The target is a citrate/2-methylcitrate synthase from Alphaproteobacteria, possibly a single domain of the enzyme. Its site is a largely hydrophobic surface of helices and short loops, edged with charged residues. All structures and binding outcomes here come from computation, not from experiment.

Target sequence: MPSSSETAGQYLAEVLADAEANGTDVETAAITSLKSLKQARKKVPGLGHPQHNAGDPRANRLLEIADELGISGRYISTLRTLAEHAPGIIERPLPINVSGAIPAAILDAGWPLEALKAVPLLARTAGLAAHLYEESLRSIGFIMSHKADLAIEYDGTSAPRHPKQA

Starting design, a 69-residue minibinder: MTEREREDLEELEALLERVKRAYARLMEAIERARRNPSKESLEEVDDAGIRFFVSFLAFMKKYFEIAAQ

In silico complex, binder last:
Amino acid sequence: MPSSSETAGQYLAEVLADAEANGTDVETAAITSLKSLKQARKKVPGLGHPQHNAGDPRANRLLEIADELGISGRYISTLRTLAEHAPGIIERPLPINVSGAIPAAILDAGWPLEALKAVPLLARTAGLAAHLYEESLRSIGFIMSHKADLAIEYDGTSAPRHPKQA
Amino acid sequence: MTEREREDLEELEALLERVKRAYARLMEAIERARRNPSKESLEEVDDAGIRFFVSFLAFMKKYFEIAAQ
């Protein structure tokens, strides 16, 4: 069962693939796709939010930082093109949401589509791993240093020092 | 090591240091929210988490670019 983020990332890839296959620019493929979704009465993956037409501030912030750090590329551009045209074609506000912004950034960073299955873990890990670091005795450090620790794994050190965990 | 390889490694190290700083700021935001939960302190955690996440993606993007050379 694909997540909202996986579905949105797949949709962005499909729009890009359709442009290439048909020899069109991405804008044309995006418009054609949006008209098809409207006709089929399907939601536009990665756009829309429950109640508010002001948009999703987390998605907007993510895209701002992606631009700032040089990540933004063809997937984020495709998402923005869809968001530009969707309100006129679908006839309601459809701002970019986090389910669209996250996979677009992941794909623009060079990850394969298969990595989108891990998006719930990646998003939770960014916020949760820092919290758990203090309680789980440097779990993030273990991931980054794993190769070096394999070379000295003779002492198996980390787990016995943890306080009791639930 | 060529000059290009040295420059690539220095840039990768700078991006990693940015990730480390973003992680530290996220930890500070989490601690403030634990001590004083509020709409404002929780929004700070969200913002720091987003910056940490995107910083990690920027590091990986450079890593993939070097690996493809």
């Amino acid at each position: 069962m694909p997540s909202s983020s996986e579905t949105a990332g797949q949709y962005l890839a499909e729009v890009l693939a359709d442009a290439e296959a048909n020899g069109t620019d991405v804008e044309t493929a995006a418009i054609t796709s949006l008209k098809s979704l409207k006709q089929a009465r399907k939601k536009v993956p990665g756009l829309g939010h429950p109640q508010h037409n002001a948009g999703d501030p987390r998605a907007n912030r993510l895209l701002e930082i992606a631009d700032e750090l040089g990540i933004s590329g063809r997937y984020i551009s495709t998402l923005r093109t869809l968001a530009e045209h969707a309100p006129g074609i679908i006839e309601r506000p459809l701002p970019i949401n986090v389910s669209g912004a996250i996979p677009a950034a992941i794909l623009d960073a060079g990850w394969p589509l298969e990595a989108l299955k891990a998006v719930p873990l990646l998003a939770r890990t960014a916020g949760l791993a820092a919290h758990l670091y203090e309680e789980s005795l440097r779990s993030i450090g273990f991931i980054m240093s794993h190769k070096a620790d394999l070379a000295i794994e003779y002492d198996g050190t980390s787990a016995p020092r943890h306080p009791k965990q639930a | 090591m060529t000059e290009r390889e040295r420059e690539d490694l220095e840039e990768l190290e700078a991006l990693l240091e940015r990730v480390k700083r973003a992680y530290a700021r996220l930890m500070e935001a989490i601690e403030r929210a634990r001590r004083n939960p509020s709409k404002e302190s929780l929004e700070e955690v969200d913002d720091a988490g987003i910056r940490f996440f995107v910083s990690f993606l920027a590091f990986m993007k450079k890593y993939f670019e070097i690996a493809a050379q």

The binder's second helix makes most of the contacts, running from target Arg58 and Arg61, past Leu62, Ile65 and Ile106, to Trp111. Its first helix touches target Leu69 and Ala130. Each candidate changes the binder and is compared with the current lead, initially the starting design.

## Candidate 1

What happens on changing isoleucine 30 to valine and aspartate 46 to asparagine?

Prediction: The pair is tolerated, and the lead stays. The pose shifts, but position 30 has no steady target contact in either form, and position 46 only grazes target Arg58, charged or not.

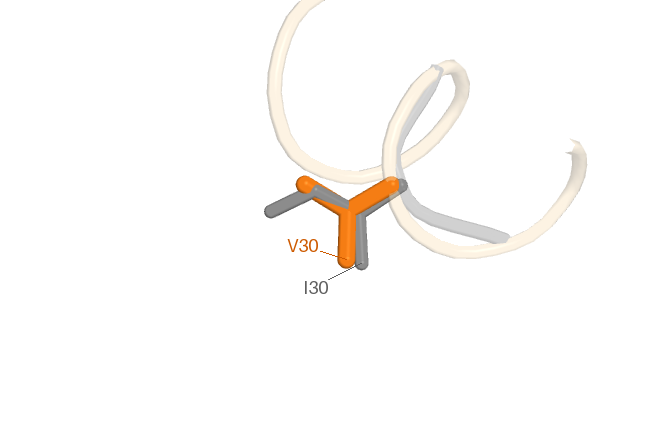
Isoleucine 30 to valine, with no target residue near enough to draw; close-ups show old side chains in gray, new ones in orange and target residues in blue. Only one of the repeated predictions is pictured each time, with dashes for its possible hydrogen bonds; only those that persist from model to model count as bonds in the text.

## Candidate 2

How does lysine 61 to arginine fare?

Prediction: This is damaging, so it is dropped. Lys61 lies against target Ala109, whereas the arginine version has no reliable pose. Since the charge is unchanged, side-chain shape may matter here.

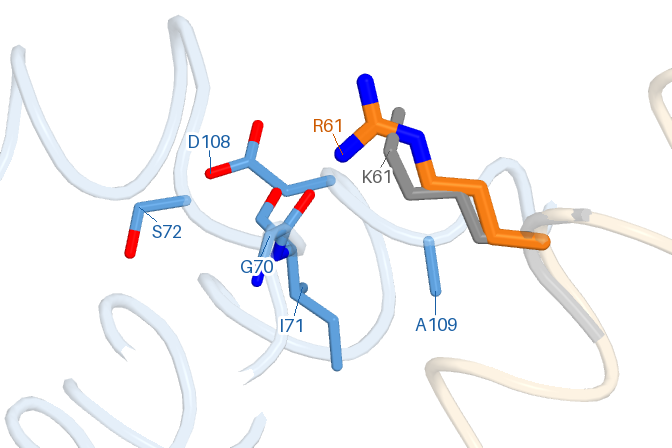
Lysine 61 to arginine, overlaid on the earlier pose near target Gly70, Ile71 and Ala109.

## Candidate 3

What follows from leucine 26 to lysine with lysine 61 to isoleucine?

Prediction: Together they are severely damaging and are discarded. No dependable pose emerges. Leu26 has no steady target contact, but a charge there could disturb the binder's fold, while branched isoleucine may fit poorly where Lys61 meets target Ala109. Either could be responsible.

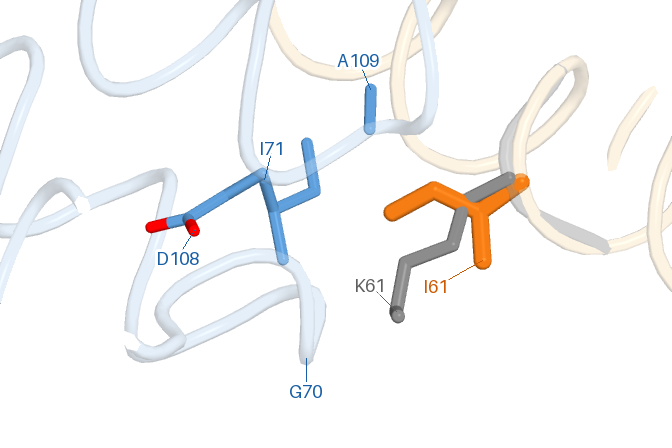
Lysine 61 to isoleucine, overlaid on the earlier pose near target Gly70, Ile71 and Ala109.

## Candidate 4

What about leucine 26 to alanine with lysine 61 to arginine?

Prediction: The combination is damaging and is not kept. Position 26 still makes no steady contact. In a shifted pose, Arg61 retains target Ala109, adds packing on Ile71 and hydrogen-bonds to the backbone of Gly70 and Ile71. These gains do not explain the result, though arginine alone also fares badly.

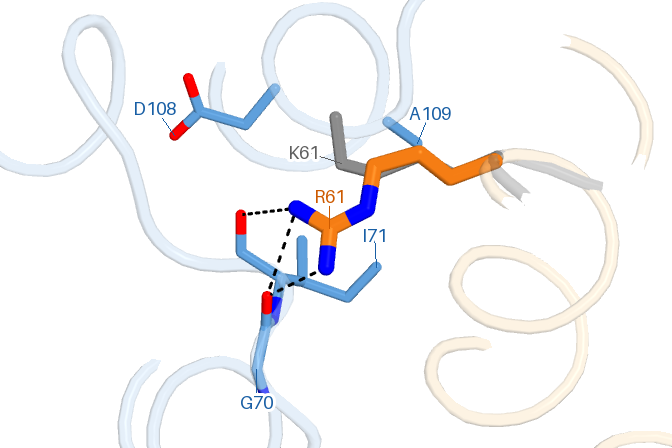
Lysine 61 to arginine, near target Gly70, Ile71, Asp108 and Ala109.

## Candidate 5

How does the design respond to tyrosine 23 to glycine and aspartate 46 to glutamine?

Prediction: It tolerates both together, and the lead is unchanged. The pose moves, and Tyr23's packing on target Ala130 gives way to a faint touch on Tyr133. Position 46 still just brushes target Arg58. Neither original side chain seems essential in this design.

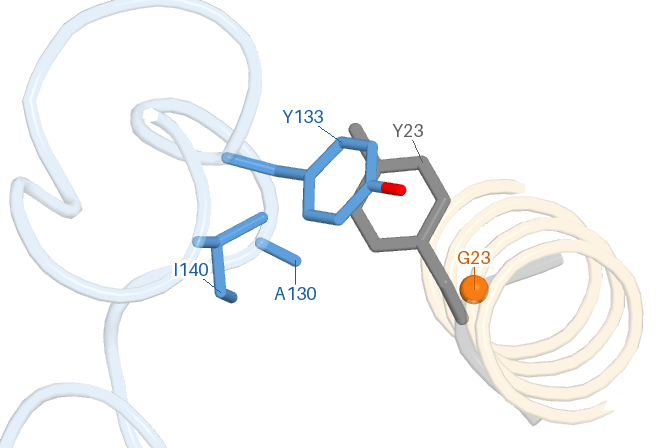
Tyrosine 23 to glycine, near target Ala130, Tyr133 and Ile140.

## Candidate 6

What does isoleucine 50 to glutamine do?

Prediction: The change is highly damaging and is rejected. Ile50 nestles against target Arg58, Arg61 and Leu62; with glutamine, no trustworthy pose is found. Arginine has a hydrocarbon stem, so this patch is probably greasier than its charges suggest and ill suited to an amide.

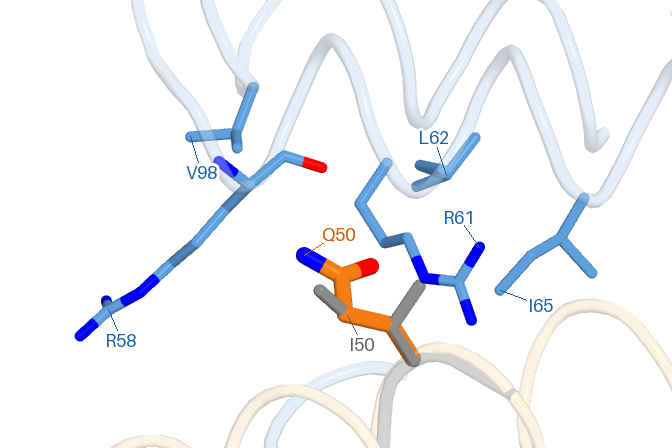
Isoleucine 50 to glutamine, overlaid on the earlier pose near target Arg58, Arg61 and Leu62.

## Candidate 7

What is the effect of phenylalanine 52 to glycine?

Prediction: Glycine is tolerated, without displacing the lead. Packing on target Ala126 dwindles to a slight touch and the pose shifts, suggesting that this ring contributes little here.

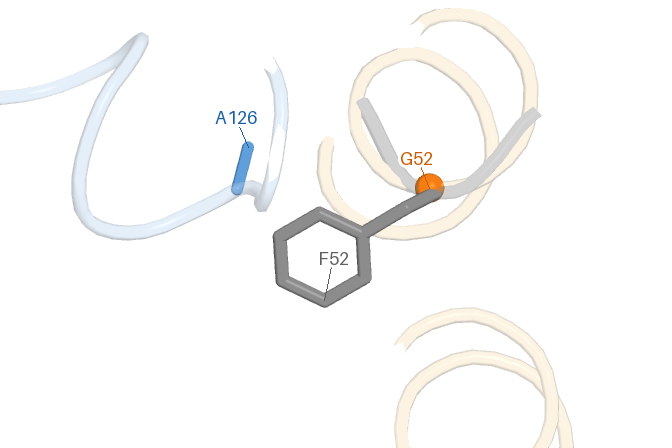
Phenylalanine 52 to glycine, beside target Ala126.

## Candidate 8

Where do glycine 49 to methionine and lysine 61 to tyrosine take the design?

Prediction: They are strongly damaging, and neither is kept. The pose becomes uncertain. Gly49 skims target Ala126 and Lys61 rests on Ala109, so added bulk at either position could crowd the interface.

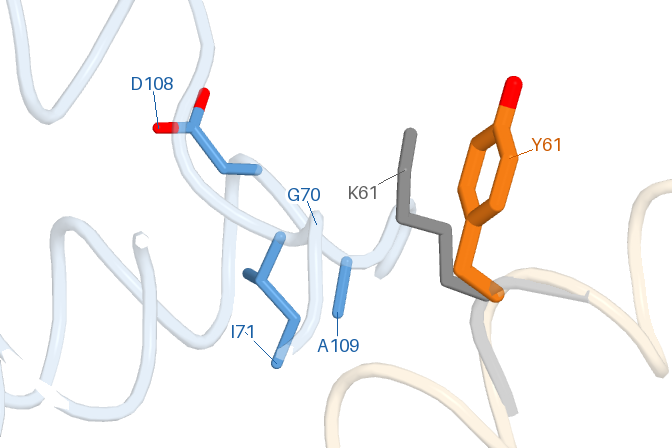
Lysine 61 to tyrosine, overlaid on the earlier pose near target Gly70, Ile71 and Ala109.

## Candidate 9

What comes of valine 54 to alanine with methionine 60 to serine?

Prediction: The pair is advantageous, and this becomes the current lead. Val54 touches target Leu62, Ile65, Ala66 and Leu69; alanine keeps only Ile65. Ser60 preserves methionine's packing on target Trp111 and adds a hydrogen bond to it, while binder Phe56 now meets Trp111 too. Smaller side chains may let the helix settle better, but the credit is shared.

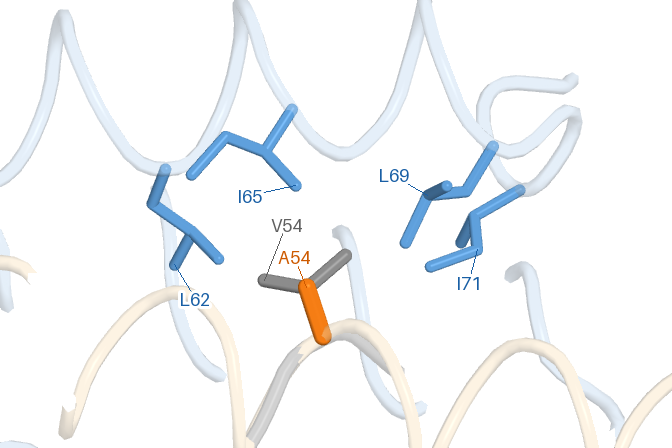
Valine 54 to alanine, near target Leu62, Ile65, Leu69 and Ile71.

## Candidate 10

How do arginine 51 to asparagine and phenylalanine 64 to isoleucine fare?

Prediction: These are very damaging, so the lead stands. Arg51 packs on target Ile65 and forms a salt bridge with Glu68, despite lying near the like-charged target Arg61. Short, neutral asparagine loses the bridge and scarcely reaches Ile65. Ile64 keeps phenylalanine's contacts with target Gly110 and Trp111, but the pose shifts and binder Lys61 loses a hydrogen bond it makes in the lead to the target's Gly70 backbone.

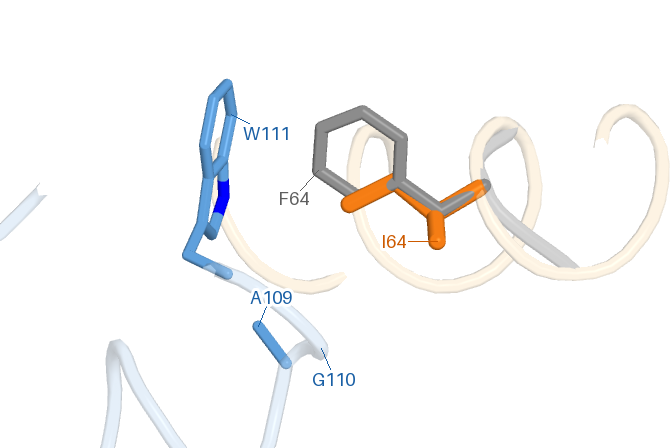
Phenylalanine 64 to isoleucine, near target Ala109, Gly110 and Trp111.

## Candidate 11

What happens with leucine 42 to isoleucine and phenylalanine 53 to tryptophan?

Prediction: The result is damaging, and both are dropped. Trp53 keeps target Leu62, Ile102 and Ile106, trading Ala126 for Ala105 and Leu122. As the pose shifts, position 42 gains contacts with target Tyr133 and Leu137, and binder Pro37 reaches Tyr133. The extra contacts leave the setback unexplained, although the larger ring might displace the helix.

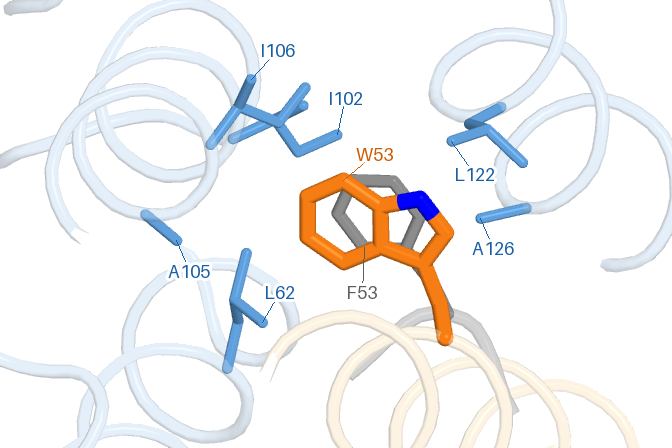
Phenylalanine 53 to tryptophan, among target Leu62, Ile102, Ala105, Ile106, Leu122 and Ala126.

## Candidate 12

What does lysine 20 to isoleucine bring?

Prediction: This change is advantageous and carries forward into a new lead. Lys20 has no steady target contact, whereas isoleucine packs against target Tyr133 and Glu134, and binder Tyr23 regains Ala130. A hydrophobic side chain probably suits the tyrosine ring and the glutamate's stem, helping anchor the first helix.

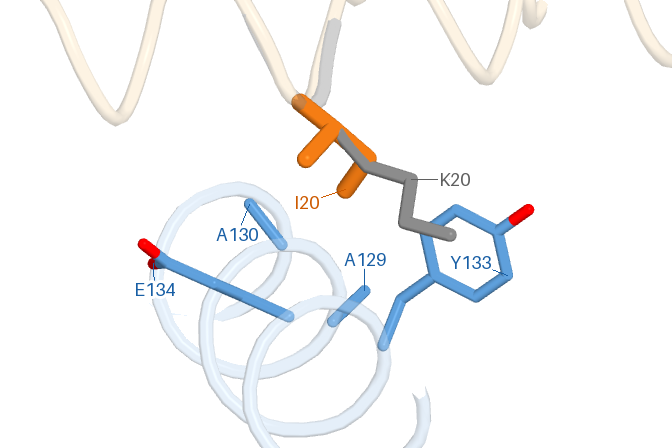
Lysine 20 to isoleucine, near target Ala129, Ala130, Tyr133 and Glu134.

## Candidate 13

How does alanine 24 to proline turn out?

Prediction: Proline is damaging and is set aside. Neither residue contacts the target steadily, yet the pose shifts. Proline lacks the backbone hydrogen-bond donor a helix relies on, so it may bend the first helix.

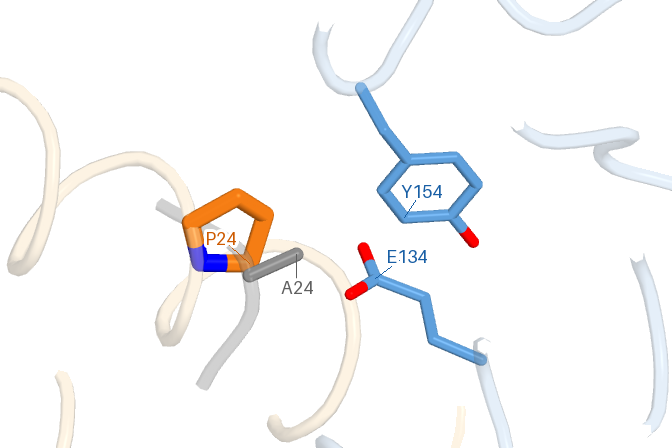
Alanine 24 to proline, near target Glu134 and Tyr154.

## Candidate 14

What about glutamate 5 to glutamine?

Prediction: The swap is tolerated, leaving the lead in place. Neither side chain has a steady target contact, which probably explains why the charge matters little.

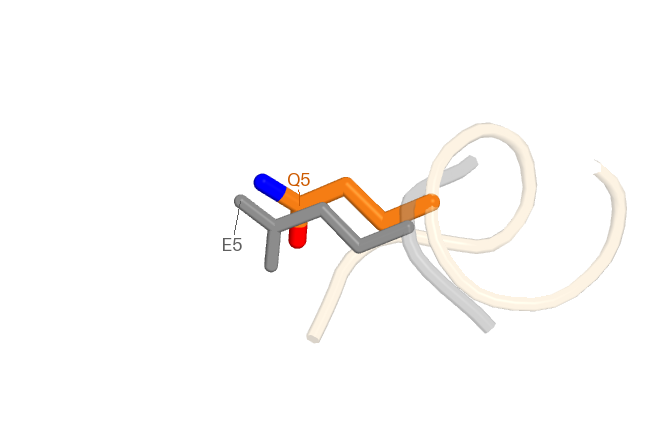
Glutamate 5 to glutamine, with no target residue near enough to draw.

## Candidate 15

What does phenylalanine 64 to isoleucine do on its own?

Prediction: Alone it is damaging, and Phe64 stays. Both residues meet target Gly110 and Trp111, but with isoleucine the pose shifts and binder Tyr23 loses Ala130. A flat ring may seat better against this loop. The heavier loss in candidate 10 hints that replacing Arg51 also costs something, though the lead differs.

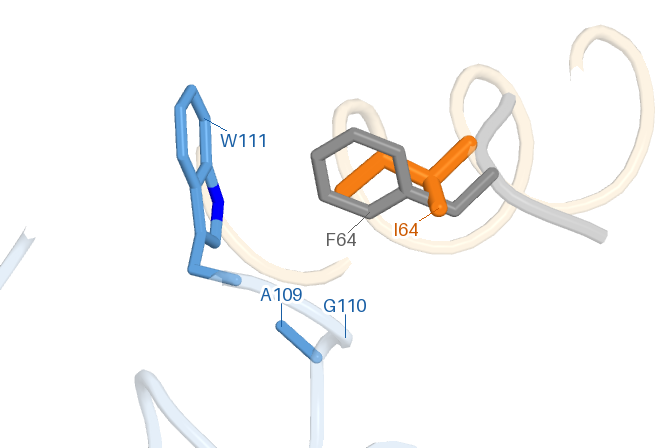
Phenylalanine 64 to isoleucine, beside target Ala109, Gly110 and Trp111.

## Candidate 16

What follows from serine 60 to alanine?

Prediction: The effect is severely damaging, so serine is retained. Alanine still touches target Trp111, but the hydrogen bond disappears and the pose shifts. Only a hydroxyl is removed, which suggests that a small residue here depends on that bond.

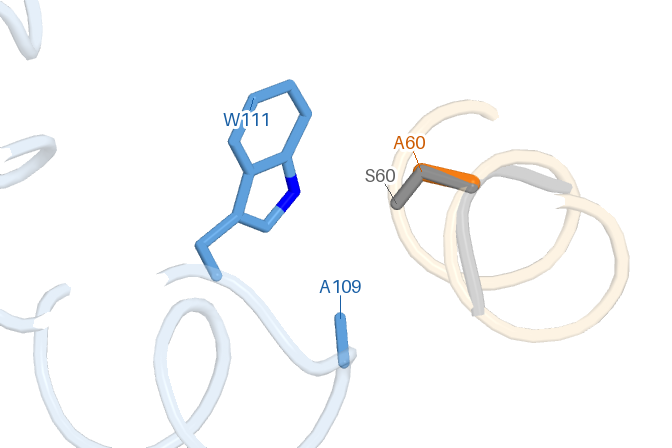
Serine 60 to alanine, near target Ala109 and Trp111.

## Candidate 17

How does tyrosine 23 to glycine fare alongside alanine 24 to proline?

Prediction: The pairing is highly damaging and is discarded. Tyr23 packs on target Ala130 and His131, while glycine hardly reaches Ala130. In the shifted pose, Pro24 gains contact with target Tyr133 and Glu134. Glycine is tolerated in candidate 5, but next to proline it may leave the helix too unstable.

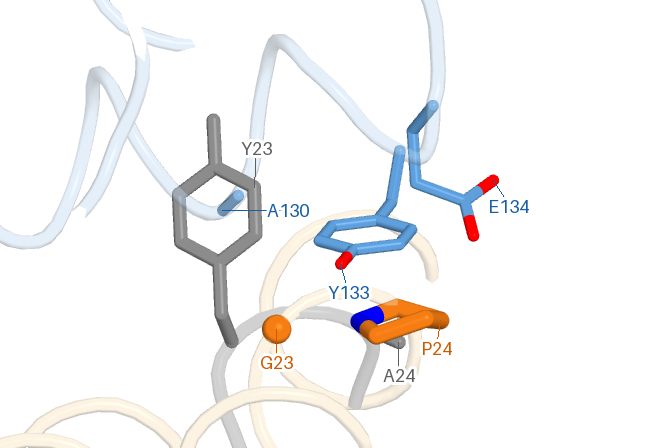
Tyrosine 23 to glycine and alanine 24 to proline, near target Ala130, Tyr133 and Glu134.

## Candidate 18

What comes of arginine 51 to lysine with lysine 61 to valine?

Prediction: These changes are strongly damaging, and the lead holds. Lys51 keeps the charge but loses steady contact, including target Ile65 and Glu68. Val61 touches target Ile71 in place of Ala109 and cannot reproduce the hydrogen bond to Gly70. The pose shifts: binder Phe52 and Tyr63 gain target Leu122 and Trp111, while binder Arg18, Ile20 and Tyr23 lose Leu69, Tyr133 and Ala130, respectively. Either change could drive this.

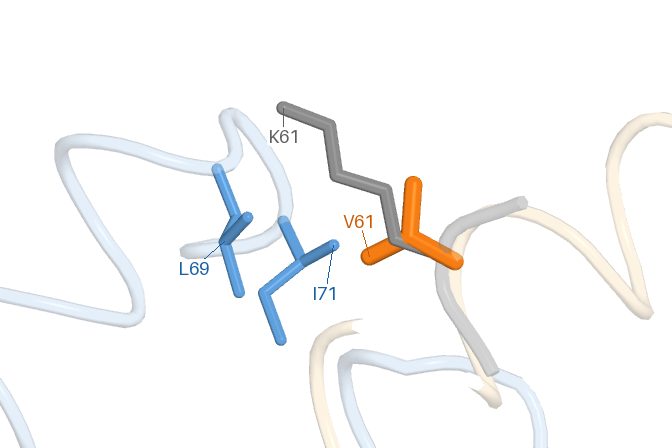
Lysine 61 to valine, near target Leu69 and Ile71.

## What this target wants

The best design is candidate 12, combining lysine 20 to isoleucine, valine 54 to alanine and methionine 60 to serine. It is predicted to be far better than the start, with a confidently modelled interface.

Final design: MTEREREDLEELEALLERVIRAYARLMEAIERARRNPSKESLEEVDDAGIRFFASFLAFSKKYFEIAAQ

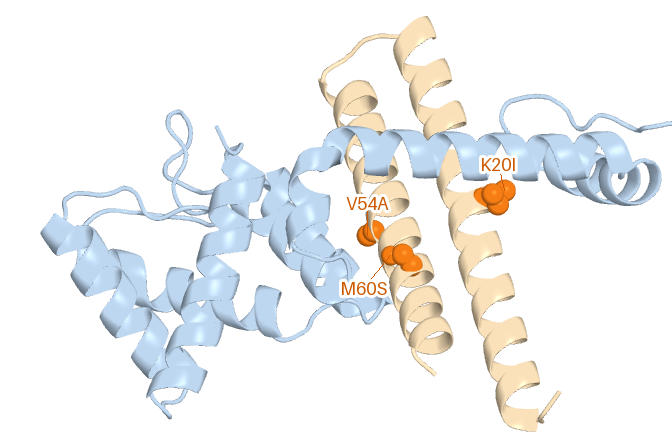
The final complex, with the target pale blue, the binder pale orange and side chains that differ from the start as orange spheres.

The predictions favor a hydrophobic face on the binder's second helix: Ile50 against target Arg58, Arg61 and Leu62, Phe53 against Ile102 and Ile106, and Phe64 against Gly110 and Trp111. Binder Leu57 also lies in this core, though it is untested. Small Ala54 is favored together with Ser60, whose hydroxyl bonds to target Trp111. On the first helix, hydrophobic Ile20 extends the interface to target Tyr133 and Glu134.

At the edges, the predictions favor long, positive side chains: Arg51 reaching target Glu68, and Lys61 reaching the target's Gly70 backbone. Every candidate replacing either fares worse, although most carry a second change. Binder positions 5, 30, 46 and 52 appear more forgiving.

The predictions argue against glutamine at binder position 50, alanine at 60, isoleucine at 64, arginine at 61 and proline at 24, and less certainly against tryptophan at 53. Neither preserving a charge nor adding contacts is enough to ensure a better predicted fit.